# Fitting an antibody to the ThaH carrier domain

The surface this antibody covers combines a glycine-rich loop with neighbouring helices, where hydrophobic side chains lie among charged ones. It belongs to the carrier domain of the polyketide synthase ThaH from Burkholderia thailandensis.

Target sequence: GLVGGLEGEVLALWRETLKVGDIGPTDGFFDAGGDSILAVALAARIEQRFGVTFSATTLFKYACVRDIAGYIASAE

Starting antibody Fv: VH: QVQLQQPGAELVKPGASVRLSCKASGYTFTSHLIYWVRQRPGQGLQSIGGINPKTGATNFNERFKTKATLTVDKSSSIAYLQLNSLTSEDSAVYYCTRVRYTRYGILYLYWGQGTLVTVSA VL: DIQMTQTTSSLSASLGDRVTISCRASQDINNYLNWYQQKPDGTVKLLIYYASKLYSGVSSRFSGSGSGTDYSLTIKNLEQEDIATYFCQQTFEYLGTFGGGTKLEIK

Predicted complex (target, then binder):
């Protein structure tokens, strides 16, 4: 099924950053082809899009779309 | 209390540009996203795009990418929407709104009173 | 784009009435739907989010229902302050689209 709402928006940023097609909401960033350079890029896009504090270090803790969405939803 | 203050009206000529302001108060300006929404006379609402005041990063509705520019002035806590190459189709009320992302979707929580832009020869 | 349709553009009702405003999406939006109230003075506020969740501080006379493509806002015991235009908004896709609005008038 289609992934919508906050998870859907995070997933779109992942696809833009990794340039890979089929990623599920529980797939790990590094397992899906991410590296440290892409982690910095993705973290910046998340921070810019959603207005939250988010770094490459944060990505190691919240390494999939679902976990990132949870982090964003809990932030002010 | 959160407030977004907008001027009531702007009268502009076809072909000109206008820059609309949204003065934020009652919160830390750089900590929350600002989105802009257009409402043509007798019509529904249409999202234009948003800006992250901390970084200046913008996200646009594709239909507005060449029509609109979003900026902020952090020091005065003002968000700006600039509309270019105005035509009568741009006559509308323009709202700024402070949004919040939740697990249940984005919420457009605090709205300015809107600025009526009239494009007239 | 996901199109949001509010086929009723204007609705007249009496004080104390129960009214229902409809909103249809062009595709399944999985309850990612908000309702907003726009007063005549231009004031806009969020009423309902995620189809049926009442936003904090909003009167319990407002309720939302629906699923899939068909959604409704119900206002019970209509009051003078409810004179407004009501908009639905899908939040399934980025830069969510709004319905055309339903203007509620009191007879």
């Amino acid at each position: 099924g289609l992934v919508g709402g906050l998870e859907g928006e995070v997933l779109a940023l992942w696809r833009e950053t990794l340039k890979v097609g089929d990623i599920g909401p529980t797939d790990g960033f590094f397992d899906a082809g991410g590296d440290s350079i892409l982690a910095v890029a993705l973290a910046a896009r998340i921070e810019q899009r959603f207005g939250v504090t988010f770094s490459a270090t944060t990505l190691f803790k919240y390494a999939c779309v679902r976990d990132i969405a949870g982090y964003i939803a809990s932030a002010e | 209390q959160v407030q977004l203050q907008q001027p009531g009206a702007e009268l502009v000529k076809p072909g000109a540009s206008v820059r609309l302001s949204c003065k934020a108060s009652g919160y830390t300006f750089t900590s929350h996203l600002i989105y802009w929404v257009r409402q043509r006379p007798g019509q529904g609402l249409q999202s234009i795009g948003g800006i992250n005041p901390k970084t200046g990063a913008t996200n646009f509705n594709e239909r507005f990418k060449t029509k609109a520019t979003l900026t902020v002035d952090k020091s005065s806590s003002i968000a700006y929407l600039q509309l270019n190459s105005l035509t009568s189709e741009d006559s509308a009320v323009y709202y700024c709104t402070r949004v919040r992302y939740t697990r249940y979707g984005i919420l457009y929580l605090y709205w300015g009173q809107g600025t009526l832009v009239t494009v007239s020869a | 784009d996901i199109q949001m349709t509010q086929t009723t553009s204007s609705l007249s009702a009496s004080l104390g009435d129960r009214v229902t405003i409809s909103c249809r999406a062009s595709q399944d939006i999985n309850n990612y739907l908000n309702w907003y109230q726009q007063k005549p003075d231009g004031t806009v506020k969020l009423l309902i989010y995620y189809a049926s969740k009442l936003y904090s501080g909003v009167s319990s006379r407002f309720s939302g229902s629906g699923s899939g493509t068909d959604y409704s806002l119900t206002i019970k015991n209509l009051e003078q302050e409810d004179i407004a235009t009501y908009f639905c908004q899908q939040t399934f896709e980025y830069l969510g689209t709004f319905g055309g609005g339903t203007k509620l008038e009191i007879k």

All structures and effects described here come from computational prediction and assessment of the interface, with nothing measured. Residues are numbered sequentially along each chain, without an antibody numbering scheme. Each mutant is compared with the parent sequence, meaning the best design so far.

## Heavy-chain p.Ser31His and p.Tyr101Val

Problem: What happens when CDR-H1 gains a histidine and CDR-H3 trades tyrosine for valine?

Solution: Computed binding goes down sharply. In the parent sequence, Ser31 grazes target Gly51, while Tyr101 lies against target Leu6, Glu9 and Phe50 and hydrogen-bonds to Glu9. Valine cannot make that bond, but the mutant has no reliable placement and neither substitution is tested alone. Both are dropped.

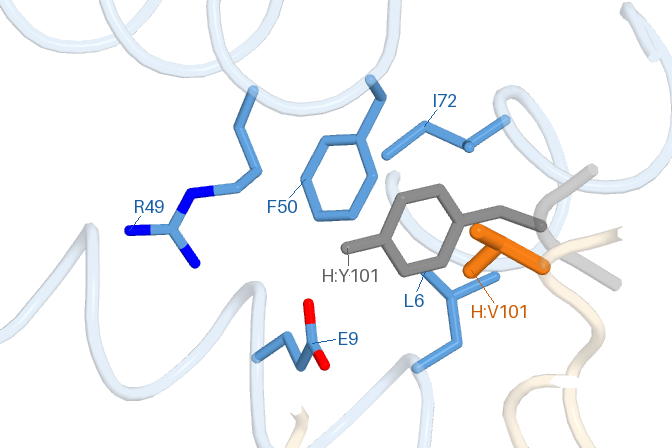
Heavy-chain p.Tyr101Val near target Leu6, Glu9 and Phe50, with the old side chain gray, the new one orange and target residues blue. Here and below, any dashes link polar atoms that lie close in one sampled model; a bond that most other predictions lack is treated as absent in the text.

## Heavy-chain p.His32Lys and p.Arg103Tyr

Problem: How do lysine in CDR-H1 and tyrosine in CDR-H3 fare together?

Solution: Predicted binding is essentially unchanged. Lys32 turns a faint contact with target Glu76 into a salt bridge. Where Arg103 skims target Leu6 and Ala73, Tyr103 hydrogen-bonds to Glu7 and covers Ala69, Gly70 and Ala73. However, heavy-chain Asn59 loses its hydrogen bond to target Arg49, possibly offsetting these gains. The parent sequence stays.

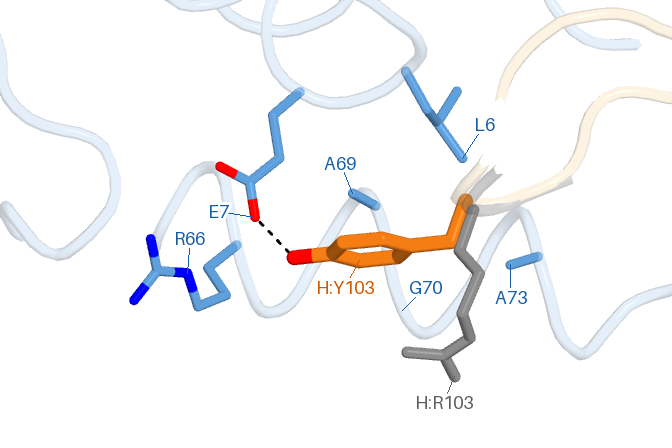
Heavy-chain p.Arg103Tyr beside target Glu7, Ala69, Gly70 and Ala73.

## Heavy-chain p.Tyr101Pro and p.Thr102Ile

Problem: What do adjacent proline and isoleucine residues do to CDR-H3?

Solution: The modelled interaction gets stronger, and both substitutions are kept. Of the tyrosine's contacts, Pro101 retains only target Phe50. Ile102, like threonine, just brushes target Leu6 and Ala73.

The new contacts lie elsewhere. Heavy-chain Arg100 hydrogen-bonds to the backbone of target Ala73, and heavy-chain Arg103 bonds backbone to backbone with target Leu6. Light-chain Tyr94 shifts from target Arg49 to Phe50, while heavy-chain Asn59 loses its bond to Arg49. Proline restricts backbone motion, so the pair may settle the loop into a better-fitting shape.

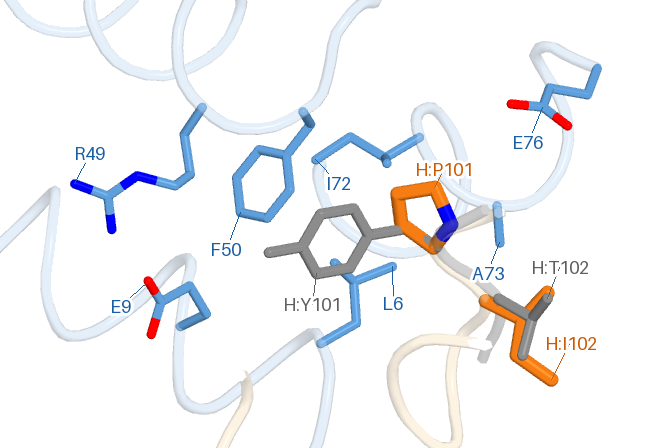
Heavy-chain p.Tyr101Pro and p.Thr102Ile with target Leu6, Glu9, Phe50 and Ala73.

## Light-chain p.Lys53Arg

Problem: Does exchanging one positive side chain for another in CDR-L2 matter?

Solution: Computed binding stays about level. Neither residue makes lasting contact with the target, which probably explains why. Lysine remains.

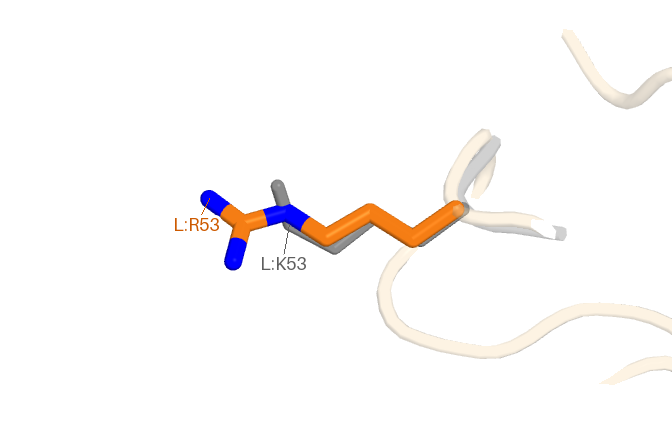
Light-chain p.Lys53Arg, with no target residue near enough to show.

## Heavy-chain p.Leu33Phe

Problem: How does an aromatic ring compare with leucine in CDR-H1?

Solution: The substitution is computed to be strongly unfavorable. Leu33 nestles against target Phe50 and Gly51, whereas the mutant cannot be placed with confidence. Both side chains are hydrophobic, suggesting that the ring is the wrong size or shape for this spot. Leucine stays.

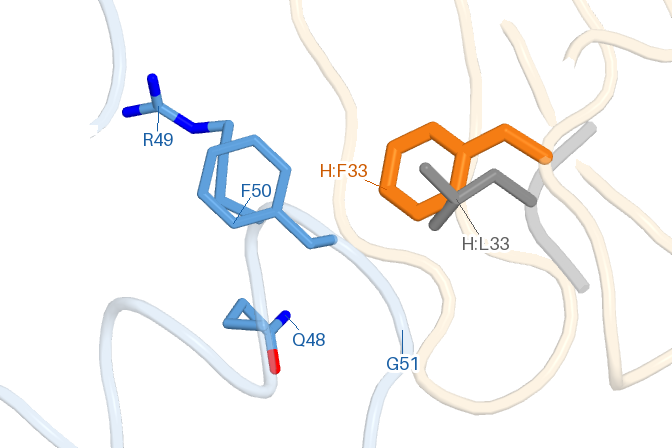
Heavy-chain p.Leu33Phe beside target Phe50 and Gly51.

## Heavy-chain p.Arg103Tyr and light-chain p.Tyr32Arg

Problem: What if CDR-H3 and CDR-L1 swap an arginine and a tyrosine?

Solution: Predicted binding is greatly reduced, and the pair is discarded. In the parent sequence, heavy-chain Arg103 has its backbone bond to target Leu6 and a salt bridge to Glu7, while light-chain Tyr32 covers target Gly4 and Gly5. Glycines expose backbone that may suit a flat ring better than a flexible, charged chain, but the mutant's own contacts are uncertain.

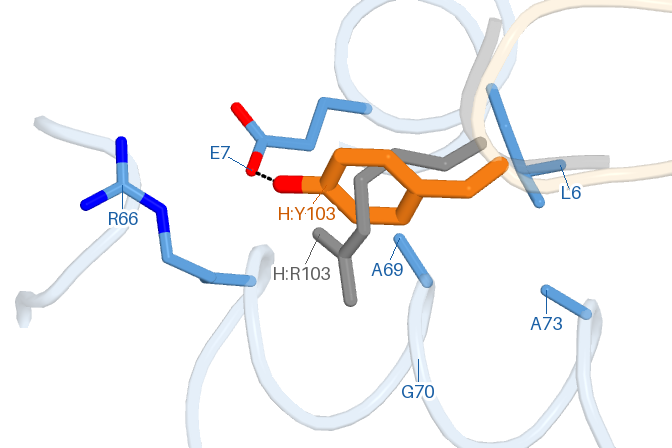
Heavy-chain p.Arg103Tyr near target Leu6, Glu7 and Ala69.

## Heavy-chain p.Arg103Tyr

Problem: What does this CDR-H3 tyrosine do alone?

Solution: Computed binding goes up, and Tyr103 joins the parent sequence. It preserves the backbone bond to target Leu6, replaces the Glu7 salt bridge with a hydrogen bond, and rests against Glu7 and Ala69. The added packing appears to outweigh the lost charge pair. This also implicates light-chain p.Tyr32Arg, alone or in combination, in the previous mutant's decline.

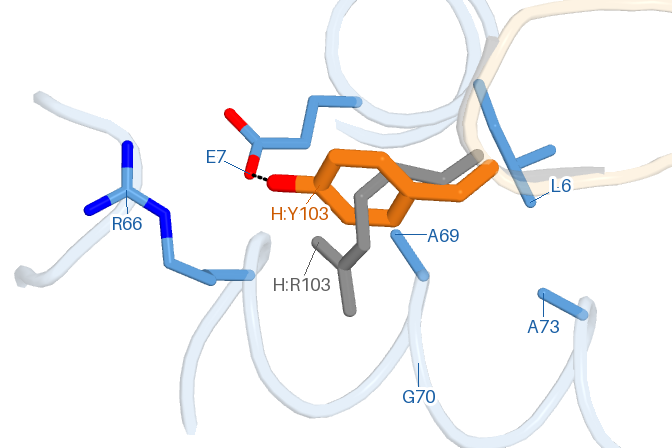
Heavy-chain p.Arg103Tyr among target Leu6, Glu7, Ala69 and Ala73.

## Heavy-chain p.Leu33Ile, p.Arg98Pro and p.Ile102Ala

Problem: What comes of a leucine isomer in CDR-H1, plus proline and alanine in CDR-H3?

Solution: The modelled interaction gets much weaker, so none is kept. Beforehand, Leu33 meets target Phe50 and Gly51, Arg98 has no stable target contact, and Ile102 grazes target Leu6 and Ala73. Afterwards, no dependable arrangement emerges. Altered branching or a distorted loop base could be responsible.

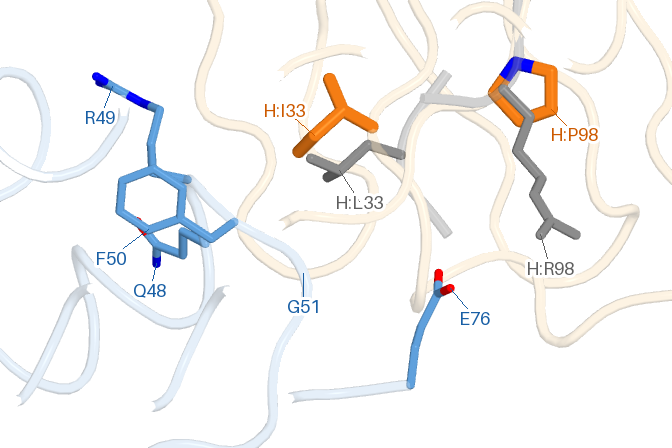
Heavy-chain p.Leu33Ile and p.Arg98Pro, overlaid on the parent's pose, with target Phe50, Gly51 and Glu76.

## Heavy-chain p.Ser31Gly and p.Gly105Glu

Problem: What follows when CDR-H1 gains a glycine and CDR-H3 gives one up?

Solution: Computed binding falls steeply, and the parent sequence stands. Ser31 lightly touches target Gly51, as Gly105 does target Gly5 and Leu6, but the mutant's position is unresolved. Glutamate may crowd that uncharged patch, although added flexibility in CDR-H1 could also contribute.

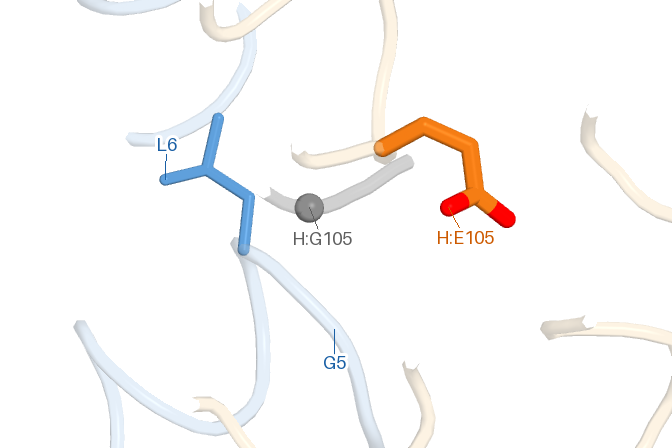
Heavy-chain p.Gly105Glu next to target Gly5 and Leu6.

## Heavy-chain p.Ile102Leu and p.Tyr103Lys

Problem: How does CDR-H3 respond to leucine and lysine side by side?

Solution: This pair is computed to be highly unfavorable and is dropped. Ile102 only skims target Leu6 and Ala73, while Tyr103 engages Leu6, Glu7 and Ala69. Lysine could complement Glu7 in charge but lacks the ring's packing surface. With no trustworthy mutant complex, that explanation remains tentative.

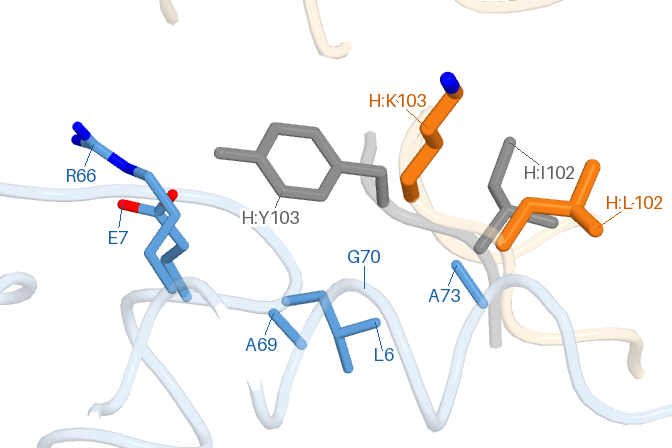
Heavy-chain p.Ile102Leu and p.Tyr103Lys, overlaid on the parent's pose, near target Leu6, Glu7 and Ala69.

## Heavy-chain p.Leu33Met, p.Pro101Ala and p.Tyr103Phe

Problem: What is the effect of three nonpolar replacements across CDR-H1 and CDR-H3?

Solution: Predicted binding is severely reduced, and none carries forward. Leu33 and Pro101 both touch target Phe50 in the parent sequence, and Tyr103 hydrogen-bonds to target Glu7. The mutant finds no convincing fit. Methionine and alanine are less constrained, and phenylalanine lacks a hydroxyl, so any of them could matter.

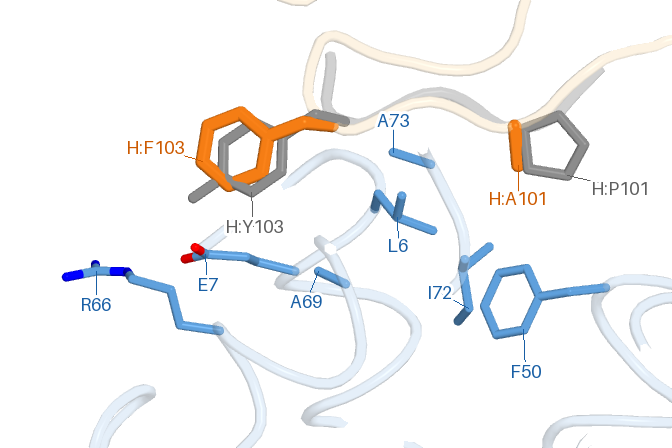
Heavy-chain p.Pro101Ala and p.Tyr103Phe with target Glu7, Phe50 and Ala69.

## Heavy-chain p.Arg98Thr and p.Gly105Arg, light-chain p.Phe92Asn

Problem: What happens when CDR-H3 relocates an arginine and CDR-L3 becomes more polar?

Solution: The modelled interaction weakens greatly, leaving the parent sequence in place. Heavy-chain Arg98 has no steady target partner, and Gly105 grazes target Gly5 and Leu6. Light-chain Phe92 spreads over target Leu2, Val3 and Gly4 and shares a backbone hydrogen bond with Gly5. Losing that ring or crowding heavy-chain position 105 may explain why the mutant lacks a clear binding mode.

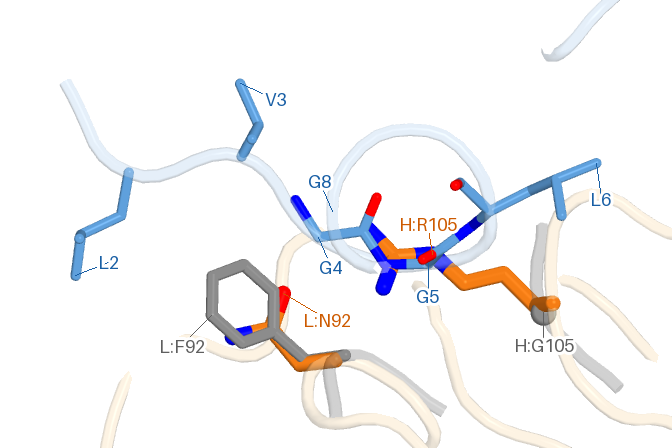
Light-chain p.Phe92Asn and heavy-chain p.Gly105Arg, overlaid on the parent's pose, along target Leu2 to Leu6.

## Heavy-chain p.His32Lys and p.Ile106Leu, light-chain p.Thr91Ser

Problem: How does the CDR-H1 lysine fare alongside conservative substitutions in CDR-H3 and CDR-L3?

Solution: Predicted binding is improved, and all three are adopted. Where histidine hardly reaches target Glu76, heavy-chain Lys32 hydrogen-bonds to its backbone. Heavy-chain position 106 still lacks steady target contact, and light-chain position 91 still brushes target Gly5. The new bond is a plausible contributor, but no mutant isolates it.

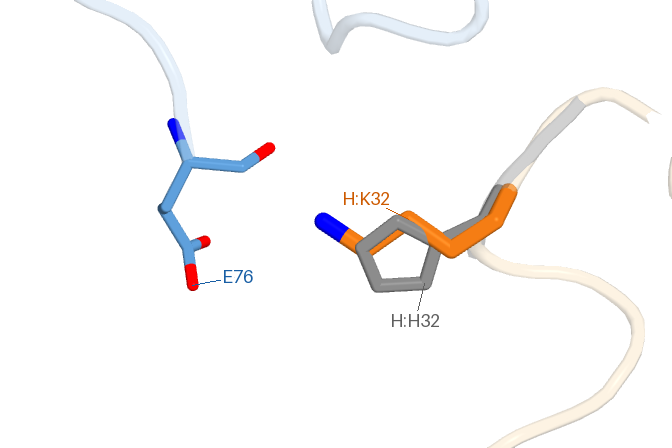
Heavy-chain p.His32Lys beside target Glu76.

## Light-chain p.Asp28Tyr

Problem: Does replacing an acid with a ring in CDR-L1 make a difference?

Solution: The modelled interaction is about as strong as before. Neither side chain consistently reaches the target, and aspartate is retained.

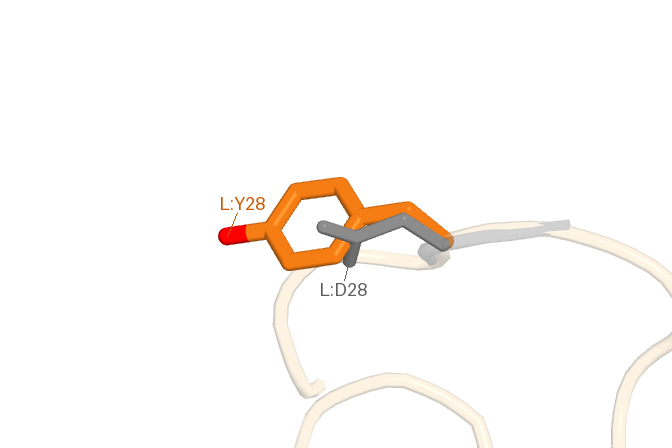
Light-chain p.Asp28Tyr, with no target residue close enough to draw.

## Heavy-chain p.Asn59Trp and p.Tyr104Thr

Problem: What results from a larger residue in CDR-H2 and a smaller one in CDR-H3?

Solution: Computed binding goes far down, and both are rejected. Trp59 touches target Gln48 as well as asparagine's partner, Arg49. Position 104 grazes target Gly5 either way, while light-chain Phe92 loses contact with target Val3. These modest differences do not explain so large a decline.

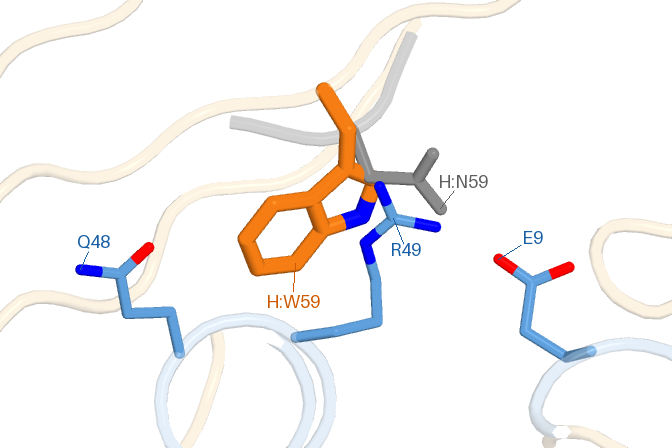
Heavy-chain p.Asn59Trp near target Glu9, Gln48 and Arg49.

## The resulting design

The best design carries heavy-chain p.His32Lys, p.Tyr101Pro, p.Thr102Ile, p.Arg103Tyr and p.Ile106Leu, plus light-chain p.Thr91Ser. Its predicted binding is greatly improved over the start, and its interface is modelled with confidence.

Final sequence: VH: QVQLQQPGAELVKPGASVRLSCKASGYTFTSKLIYWVRQRPGQGLQSIGGINPKTGATNFNERFKTKATLTVDKSSSIAYLQLNSLTSEDSAVYYCTRVRPIYYGLLYLYWGQGTLVTVSA VL: DIQMTQTTSSLSASLGDRVTISCRASQDINNYLNWYQQKPDGTVKLLIYYASKLYSGVSSRFSGSGSGTDYSLTIKNLEQEDIATYFCQQSFEYLGTFGGGTKLEIK

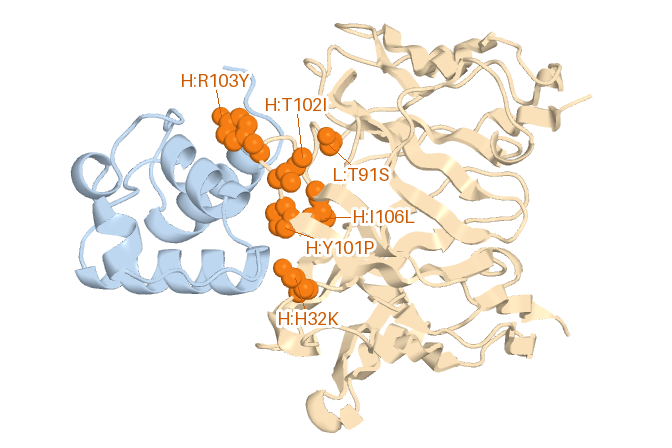
The whole final complex, with the target pale blue, the antibody pale orange and side chains that differ from the start as orange spheres.

## What this target wants from a binder

Around target Phe50, the predictions favor compact hydrophobic residues, heavy-chain Leu33 and Pro101 (introduced with Ile102), alongside light-chain Tyr94. They favor aromatic rings at light-chain positions 32 and 92 over the target's glycine-rich loop, and tyrosine at heavy-chain position 103, combining packing with a hydrogen bond to target Glu7.

The target's backbone is a recurring partner. Polar heavy-chain residues reach it at Glu76 through Lys32, at Glu47 and Gln48 through Asn52, and at Ala73 through Arg100.

The clearest thing to avoid is phenylalanine at heavy-chain position 33. Less certainly, since these substitutions come in groups, the predictions disfavor removing the interface's aromatic rings or replacing heavy-chain Gly105 with a large, charged residue.